Scientist: The target is small ribosomal subunit protein bS16: MLKIRLARHGRKGRPFYRVVVQDSRNARDGRFVERVGHYDPLTDPATFEVDAERIKHWLSHGAQPTETVHRFLAKEGLIEPFQPKPRSKRAEAKKAAAAAAAAAASDE

The starting nanobody, numbered sequentially along its chain, is: EVQLVESGGGLVQAGGSLRLSCAASGFTVSKADMDWYRQAPGKQRVVVASINFKGGLLVSNSVKGRFTISRDNAKNTVYLQMNSLKPEDTAVYYCAAQDDNPYTGTGNDYWGQGTQVTVSS

Here is the predicted structure of the unmutated complex.
């Protein structure tokens, strides 16, 4: 299954992400099919820029954006906004905790 | 060993054009993701344009319509064509590479030394 995800790049304490298309069956190698954009959270405002034609291509081939990428793509008008169904508060709390832990780790 | 050497910077009047070159050695540009960054005085280094190993292009919204990235695989060189230059484009411009060759799996960032572009009003 193809995913469109953020891939952290550069371990020197300056967070910078590339937007990549990756086959989930090969994710353990860190290999990806194509880099299609970048996300820089340190610019003001934060920068999210993607190759719209390549995004549309991969979406048409069944690539699934992660939730974070989906939100950004929707803001760019490249995909319909996510229309979440109600989720349990427990599931949302667990996701928020994981995101906070990931953010704390990236500050290392 | 990888080396990136930028050239083509200089002083130019507002509205003018410059073409920056990034000559690469130690890897093949058509098998890597290549970026142009700039760092204005007192500002953080930010990406302005990219070309991936499949030839996909991305230009920052701040310079879209004015800057164009391209590459010449025979010369192992990446270019940044900068048109309609504004004083706000004044910066040191850096070429950067990430080796995303799927066969090697190394995602290293390499940087050149930078070339100064100064746009006078």
């Amino acid at each position: 299954m193809l995913k469109i995800r953020l891939a952290r790049h550069g371990r020197k304490g300056r967070p910078f992400y590339r937007v990549v298309v990756q086959d989930s069956r090969n994710a353990r190698d860190g290999r990806f099919v194509e880099r299609v954009g970048h996300y820089d959270p340190l610019t003001d405002p934060a920068t999210f820029e993607v190759d719209a034609e390549r995004i549309k291509h991969w979406l048409s081939h069944g690539a699934q954006p992660t939730e974070t990428v989906h939100r950004f793509l929707a803001k760019e008008g490249l995909i319909e906004p996510f229309q979440p169904k109600p989720r349990s508060k427990r599931a949302e709390a667990k996701k928020a905790a994981a995101a906070a832990a990931a953010a704390a780790a990236s500050d290392e | 060993e990888v080396q990136l050497v930028e050239s083509g910077g200089g002083l130019v009047q507002a509205g003018g054009s410059l073409r920056l070159s990034c000559a690469a050695s130690g890897f093949t540009v058509s098998k890597a993701d290549m970026d142009w960054y700039r760092q204005a005085p007192g500002k953080q280094r930010v990406v302005v344009a990219s070309i991936n190993f499949k030839g996909g292009l991305l230009v920052s919204n701040s310079v879209k319509g004015r800057f164009t990235i391209s590459r010449d695989n025979a010369k192992n060189t990446v270019y940044l064509q900068m048109n309609s230059l504004k004083p706000e484009d004044t910066a040191v411009y850096y070429c950067a590479a990430q080796d995303d060759n799927p066969y090697t799996g190394t995602g290293n960032d390499y940087w050149g030394q930078g070339t100064q572009v100064t746009v006078s009003s």

Colleague: Every structure and every effect on binding here comes from computation rather than measurement.

Scientist: Would D35N with D109F in the binder count as affinity maturation?

Colleague: No, predicted affinity erodes sharply. Binder Asp35 forms salt bridges with target Arg18 and Arg35, while binder Asp109 hydrogen-bonds to target His9. The candidate has no reliable binding pose. Removing two negative charges from this basic patch probably hurts, but their effects can't be separated.

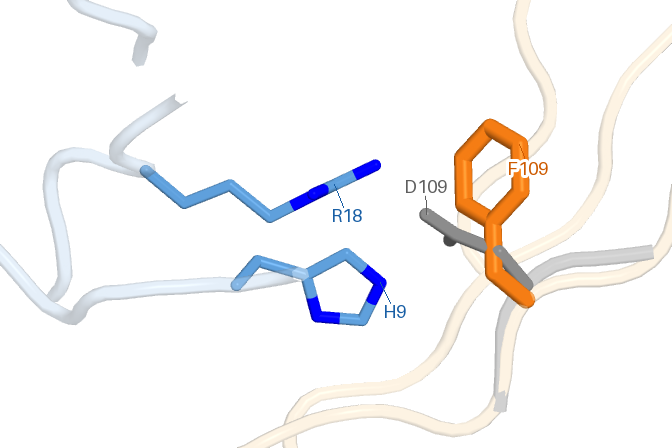
D109F is overlaid on the earlier pose near target His9 and Arg18, with the old side chain gray, the new one orange and target residues blue. In every panel, a dashed line is a polar contact in that particular model; some don't hold up in repeat predictions, and the text doesn't count them.

Scientist: With L58F, would the complex be more or less stable?

Colleague: Far less stable, as modelled. Binder Leu58, in CDR2, rests against target Gly37, His38, Glu49 and Val50. With phenylalanine the binder can't be placed confidently, perhaps because a rigid ring fits those strands poorly.

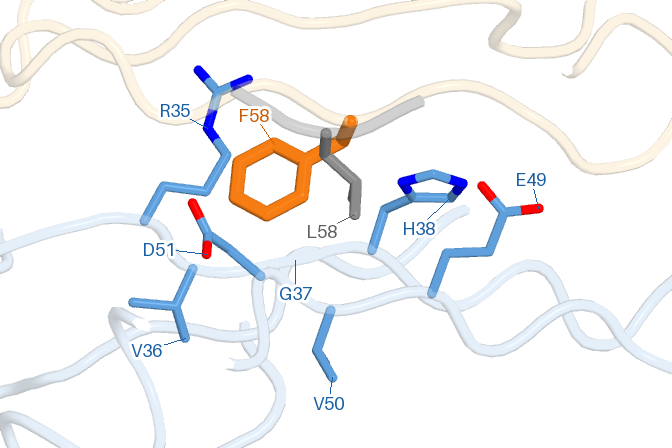
L58F is shown with target Gly37, His38, Glu49 and Val50.

Scientist: How does predicted affinity respond to K54N with D109H?

Colleague: It falls steeply. Binder Lys54 lies against target Glu34, though near the like charge of target Arg54, and binder Asp109 engages target His9. No dependable pose emerges, and either lost charge could be responsible.

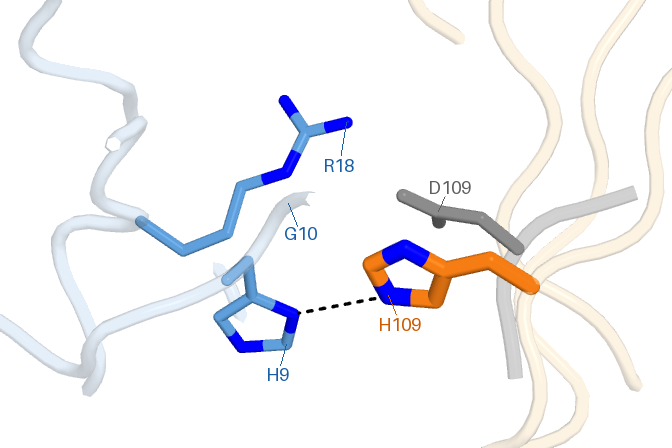
D109H is shown with target His9, Gly10 and Arg18.

Scientist: Would L58W with D109R mature affinity?

Colleague: No, a large loss is predicted, with no clear pose. Tryptophan may crowd the target strands where leucine sits, and arginine reverses the charge beside target His9. This pair doesn't distinguish those explanations.

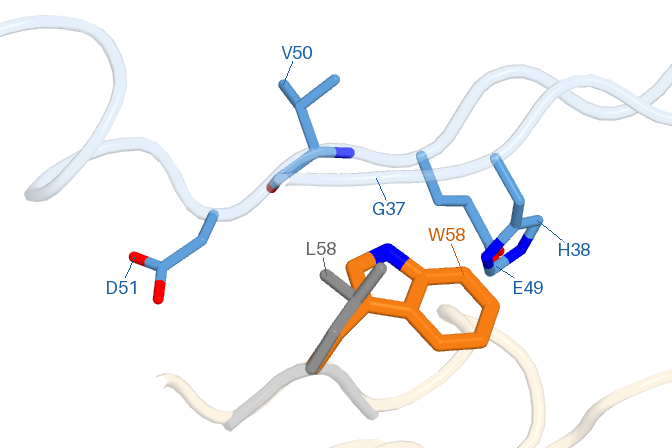
L58W is overlaid on the earlier pose near target Gly37, His38, Glu49 and Val50.

Scientist: Would D35W with L57N make the complex more or less stable?

Colleague: Much less stable in the prediction, which leaves the pose uncertain. Tryptophan can't reproduce binder Asp35's salt bridges, whereas binder Leu57 only grazes target Asp51 and has little contact to lose.

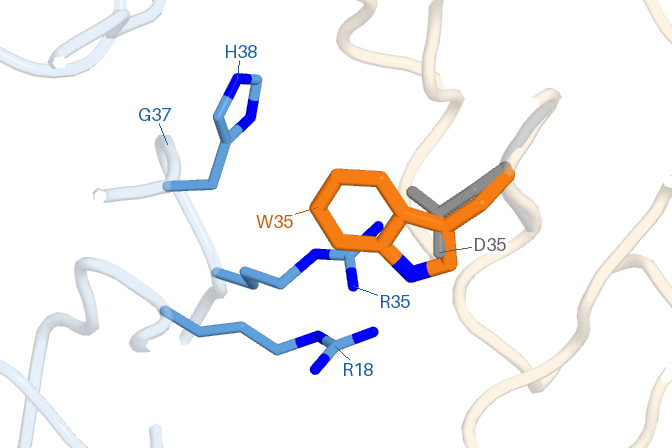
D35W is overlaid on the earlier pose near target Arg18 and Arg35.

Scientist: What does L57N alone do to predicted affinity?

Colleague: It holds about steady, so the start remains the running best. Asparagine grazes target Asp51 as leucine does, although binder Leu58 loses contact with target His38. That implicates D35W in the previous loss.

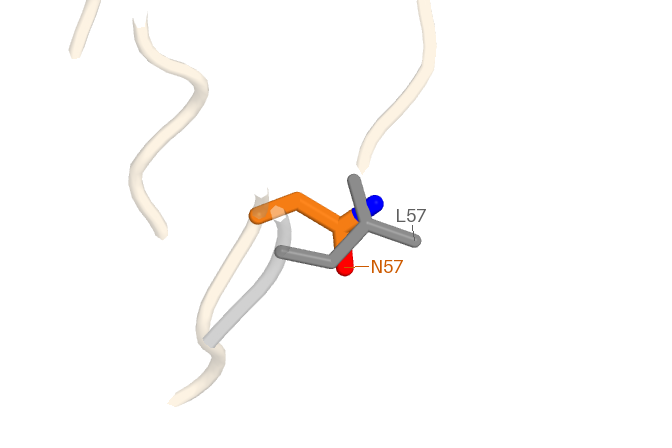
L57N is shown with no target residue close enough to draw.

Scientist: Would N52D with Y103R mature affinity?

Colleague: No, predicted affinity drops heavily, and the pose is unresolved. Binder Asn52 hydrogen-bonds to target Glu34 and the backbone of target Arg35, while binder Tyr103 merely brushes target Arg31. Aspartate lacks asparagine's hydrogen-bond donor and may repel that glutamate.

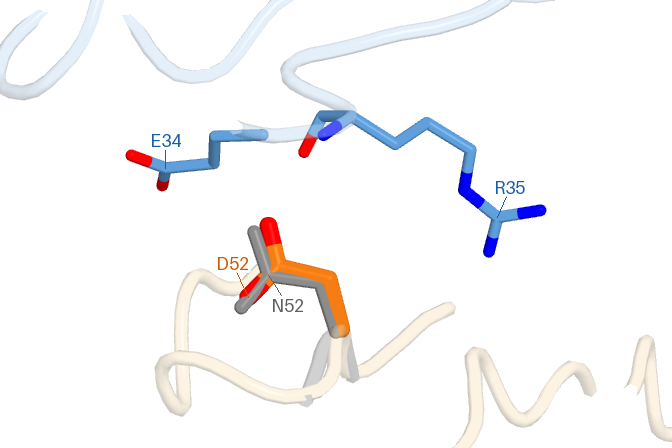
N52D is overlaid on the earlier pose near target Glu34 and Arg35.

Scientist: With L58W alone, is the complex more or less stable?

Colleague: It is predicted to be far less stable, with no trustworthy pose. As with phenylalanine, the ring is probably too bulky for leucine's place against the target strands. The loss doesn't require D109R.

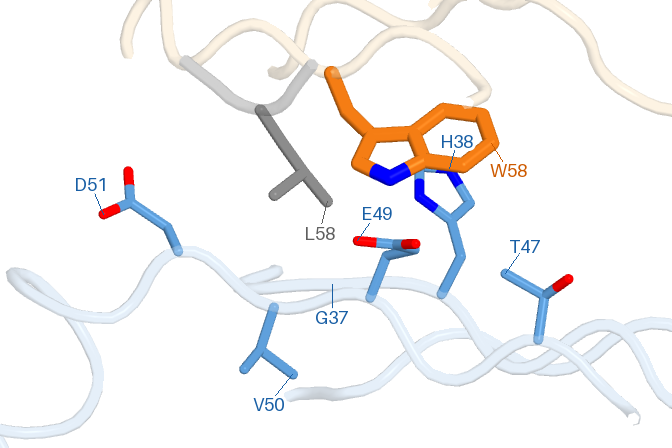
L58W is shown with target Gly37, His38, Glu49 and Val50.

Scientist: Describe the effect of Y103R alone on predicted affinity.

Colleague: It rises, making this the running best. Where tyrosine brushes target Arg31, binder Arg103 lies against target Phe32 and forms a backbone-to-backbone hydrogen bond with it. Closer seating of CDR3 may explain the gain, and N52D becomes the likely cause of the earlier pair's loss.

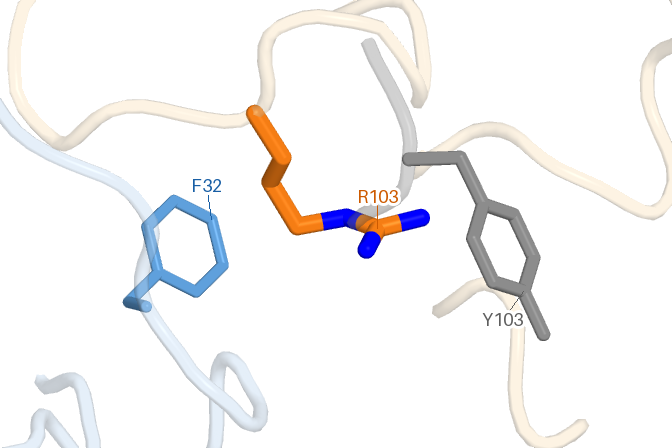
Y103R is shown near target Phe32, with the old binder overlaid on the new pose.

Scientist: Would adding G56H and P102R mature affinity?

Colleague: Yes, predicted affinity improves, and both join the running best. Binder Gly56 hardly reaches target Asp51, but histidine contacts and hydrogen-bonds to Arg54 on a target helix. Binder Pro102 skims target Arg31, while its replacement has no steady partner, and binder Leu58 loses target His38. The contacts point to histidine, though neither change is isolated.

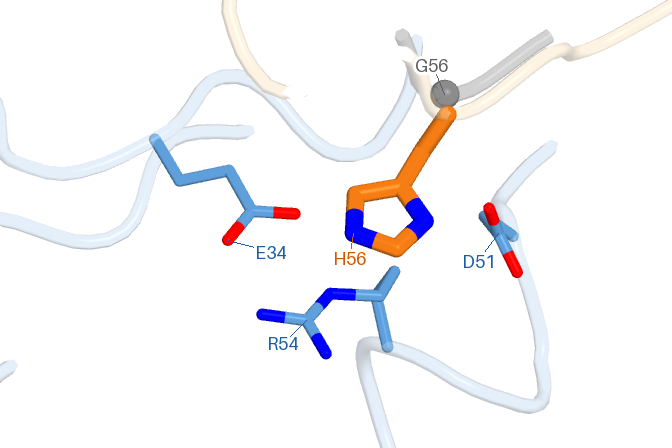
G56H is shown with target Glu34, Asp51 and Arg54.

Scientist: Would K54F with G107I leave the complex more or less stable?

Colleague: Far less stable, by prediction, and without a settled pose. In the running best, binder Lys54 forms a salt bridge with target Glu34, which phenylalanine can't do. Binder Gly107 has no steady contact, though isoleucine could restrict the shape of CDR3.

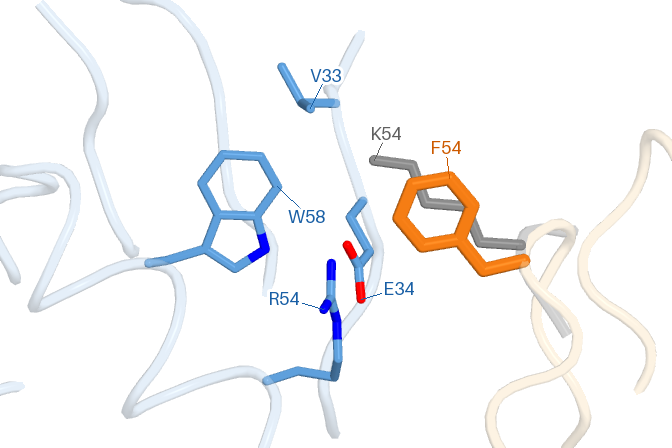
K54F is overlaid on the earlier pose near target Glu34, Arg54 and Trp58.

Scientist: What happens to predicted affinity with L58Y and G105H?

Colleague: It plunges, and no convincing pose remains. Binder Leu58 now rests on target Glu49 and Val50, while binder Gly105 has no lasting contact. The loss fits the other aromatic replacements at 58, although G105H may contribute.

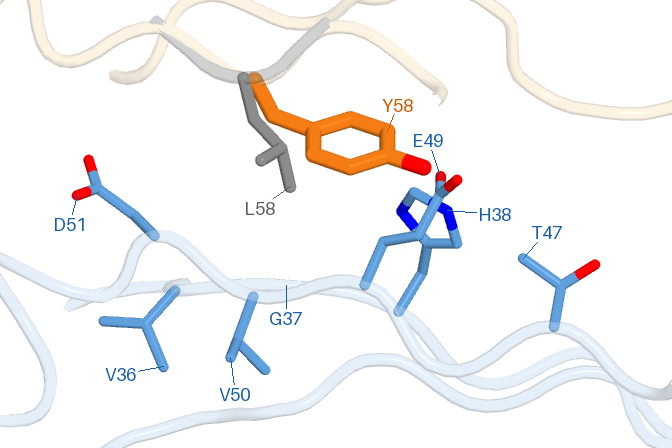
L58Y is overlaid on the earlier pose near target His38, Glu49 and Val50.

Scientist: Would H56L with G107P be affinity-maturing?

Colleague: No, computed affinity erodes severely, leaving the pose in doubt. Leucine can't make binder His56's side-chain hydrogen bond to target Arg54. Binder Gly107 has no steady partner, but proline could distort its loop. Either might explain the loss.

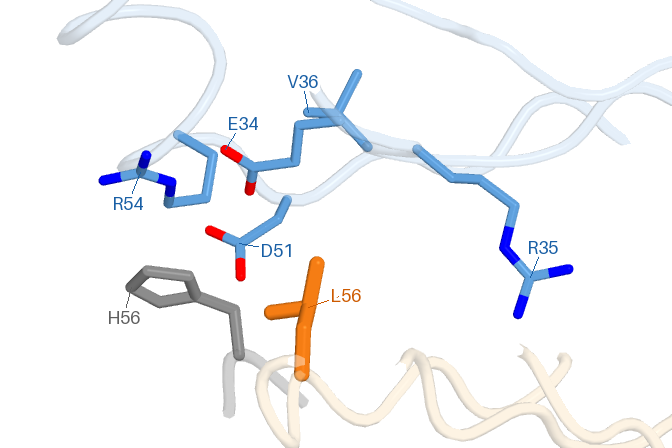
H56L is shown with target Glu34, Asp51 and Arg54.

Scientist: With K31T, would the complex be more or less stable?

Colleague: About equally stable in the model, so the change isn't kept. Neither side chain at this CDR1 position steadily touches the target. Binder Leu58 regains contact with target His38 without evident benefit.

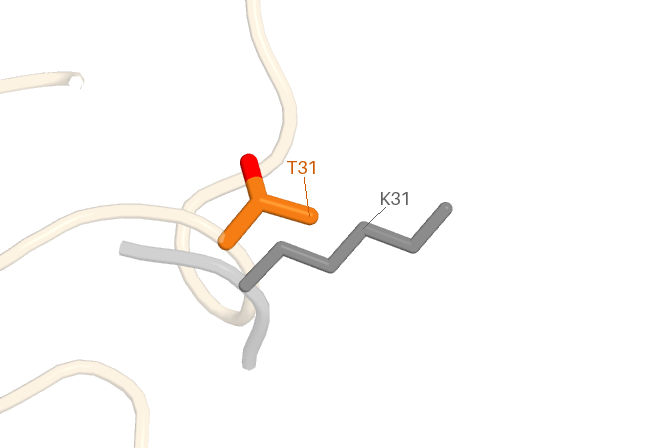
K31T is shown with no target residue near enough to draw.

Scientist: How does predicted affinity move with L57D and T104N?

Colleague: It stays roughly level, and neither is kept. Binder position 57 still only grazes target Asp51. Unlike threonine, binder Asn104 rests on target Gly30, and binder Asp100 gains a backbone hydrogen bond to target Arg31. The contacts don't explain why no gain follows.

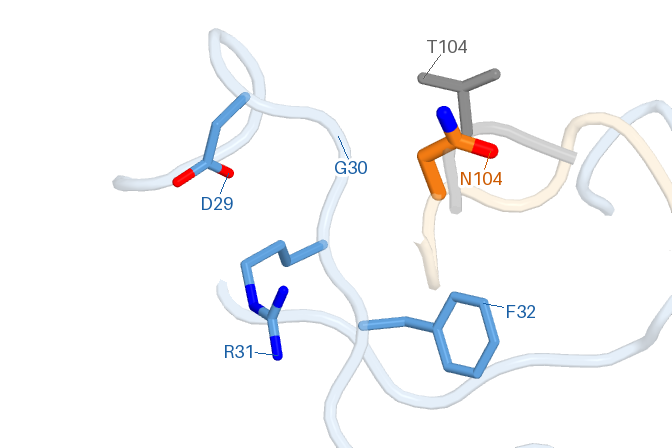
T104N is shown with target Asp29, Gly30, Arg31 and Phe32.

Scientist: Would R103I with G107S mature affinity?

Colleague: Yes, predicted affinity rises, and both enter the running best. By now binder Arg103 only skims target Arg31 and Phe32. Isoleucine nestles against target Ala7, Gln22, Asp29, Gly30 and Phe32, bonding backbone to backbone with that glycine. Binder Ser107 just brushes target His9, where glycine has no steady contact.

Binder Asn101 also gains hydrogen bonds to the target's Arg31 and Phe32 backbone, though binder Arg102 approaches the like charge of that arginine. A compact hydrophobic side chain may seat the loop better, but serine could share the credit.

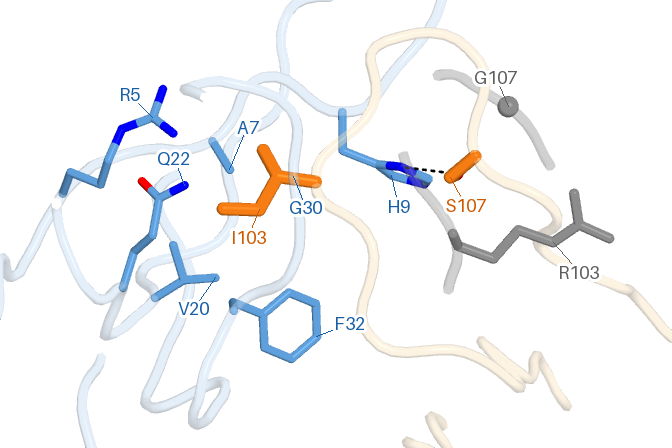
R103I and G107S are shown near target Ala7, His9, Gln22, Gly30 and Phe32, with the old binder overlaid on the new pose.

Scientist: Would N101W with I103Q make the complex more or less stable?

Colleague: Less stable, as predicted. Binder Trp101 loses asparagine's hydrogen bonds and only skims target Arg31 and Phe32. Binder Gln103 gives up isoleucine's broad packing and scarcely reaches target Arg31. Both appear to loosen CDR3, in unknown proportions.

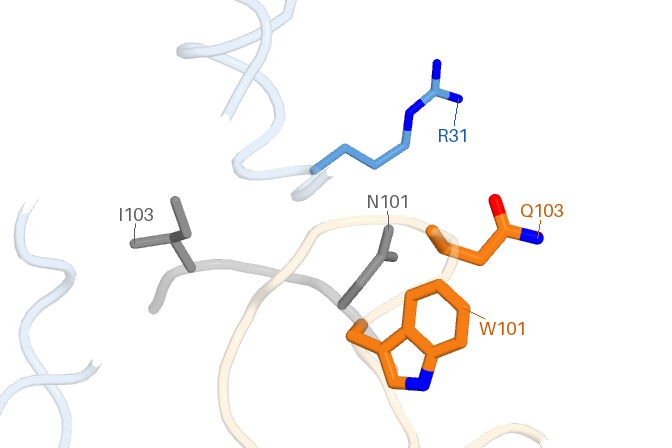
N101W and I103Q are shown near target Arg31, with the old binder overlaid on the new pose.

Scientist: Describe what D35Q does to predicted affinity.

Colleague: It falls sharply. Binder Asp35's salt bridges to target Arg18 and Arg35 give way to a glancing contact with the latter. Binder Gln98 shifts its hydrogen bond from target Arg18 to Arg35 and loses target Phe32. Together with the asparagine and tryptophan candidates, this suggests the negative charge matters.

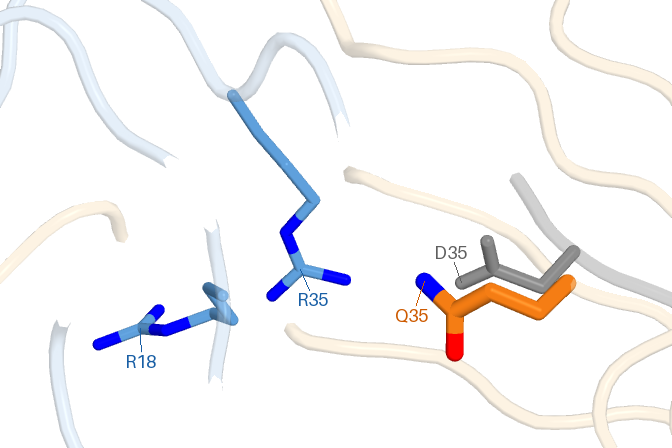
D35Q is shown with target Arg18 and Arg35.

Scientist: Which design is best overall?

Colleague: The one carrying G56H, P102R, Y103I and G107S, which is predicted to bind far better than the start: EVQLVESGGGLVQAGGSLRLSCAASGFTVSKADMDWYRQAPGKQRVVVASINFKGHLLVSNSVKGRFTISRDNAKNTVYLQMNSLKPEDTAVYYCAAQDDNRITGTSNDYWGQGTQVTVSS

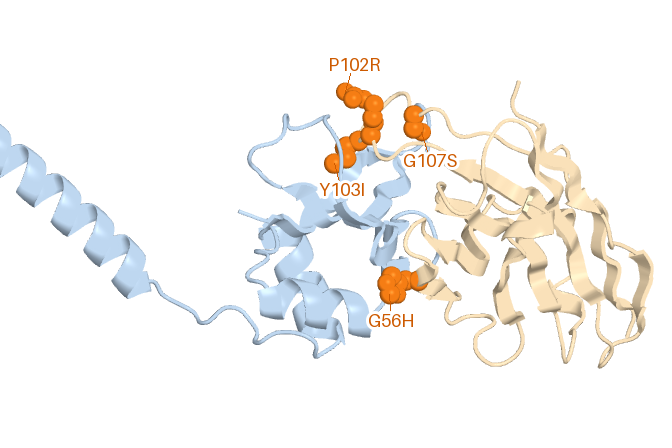
The final complex shows the target in pale blue, the binder in pale orange and side chains differing from the start as orange spheres.

Scientist: What does this target want from a binder?

Colleague: The predictions favor acidic residues facing its arginines: binder Asp35 with target Arg18 and Arg35, binder Asp33 with target Arg35, and binder Asp109 with target His9 and Arg18. Of these, only Asp35 is changed alone. In CDR2, they favor leucine at 58 against target Val50, Asn52 and Lys54 beside target Glu34, and a hydrogen-bonding histidine at 56 toward target Arg54. In CDR3, they favor polar Asn101 and hydrophobic Ile103 along the target loop around Phe32. Apart from Leu58, those CDR2 and CDR3 preferences rest on contacts and paired changes.

Binder positions 31 and 57 tolerate the replacements tried. The predictions argue against aromatic rings at 58, losing the charge at 35 and, probably, placing an acid at 52.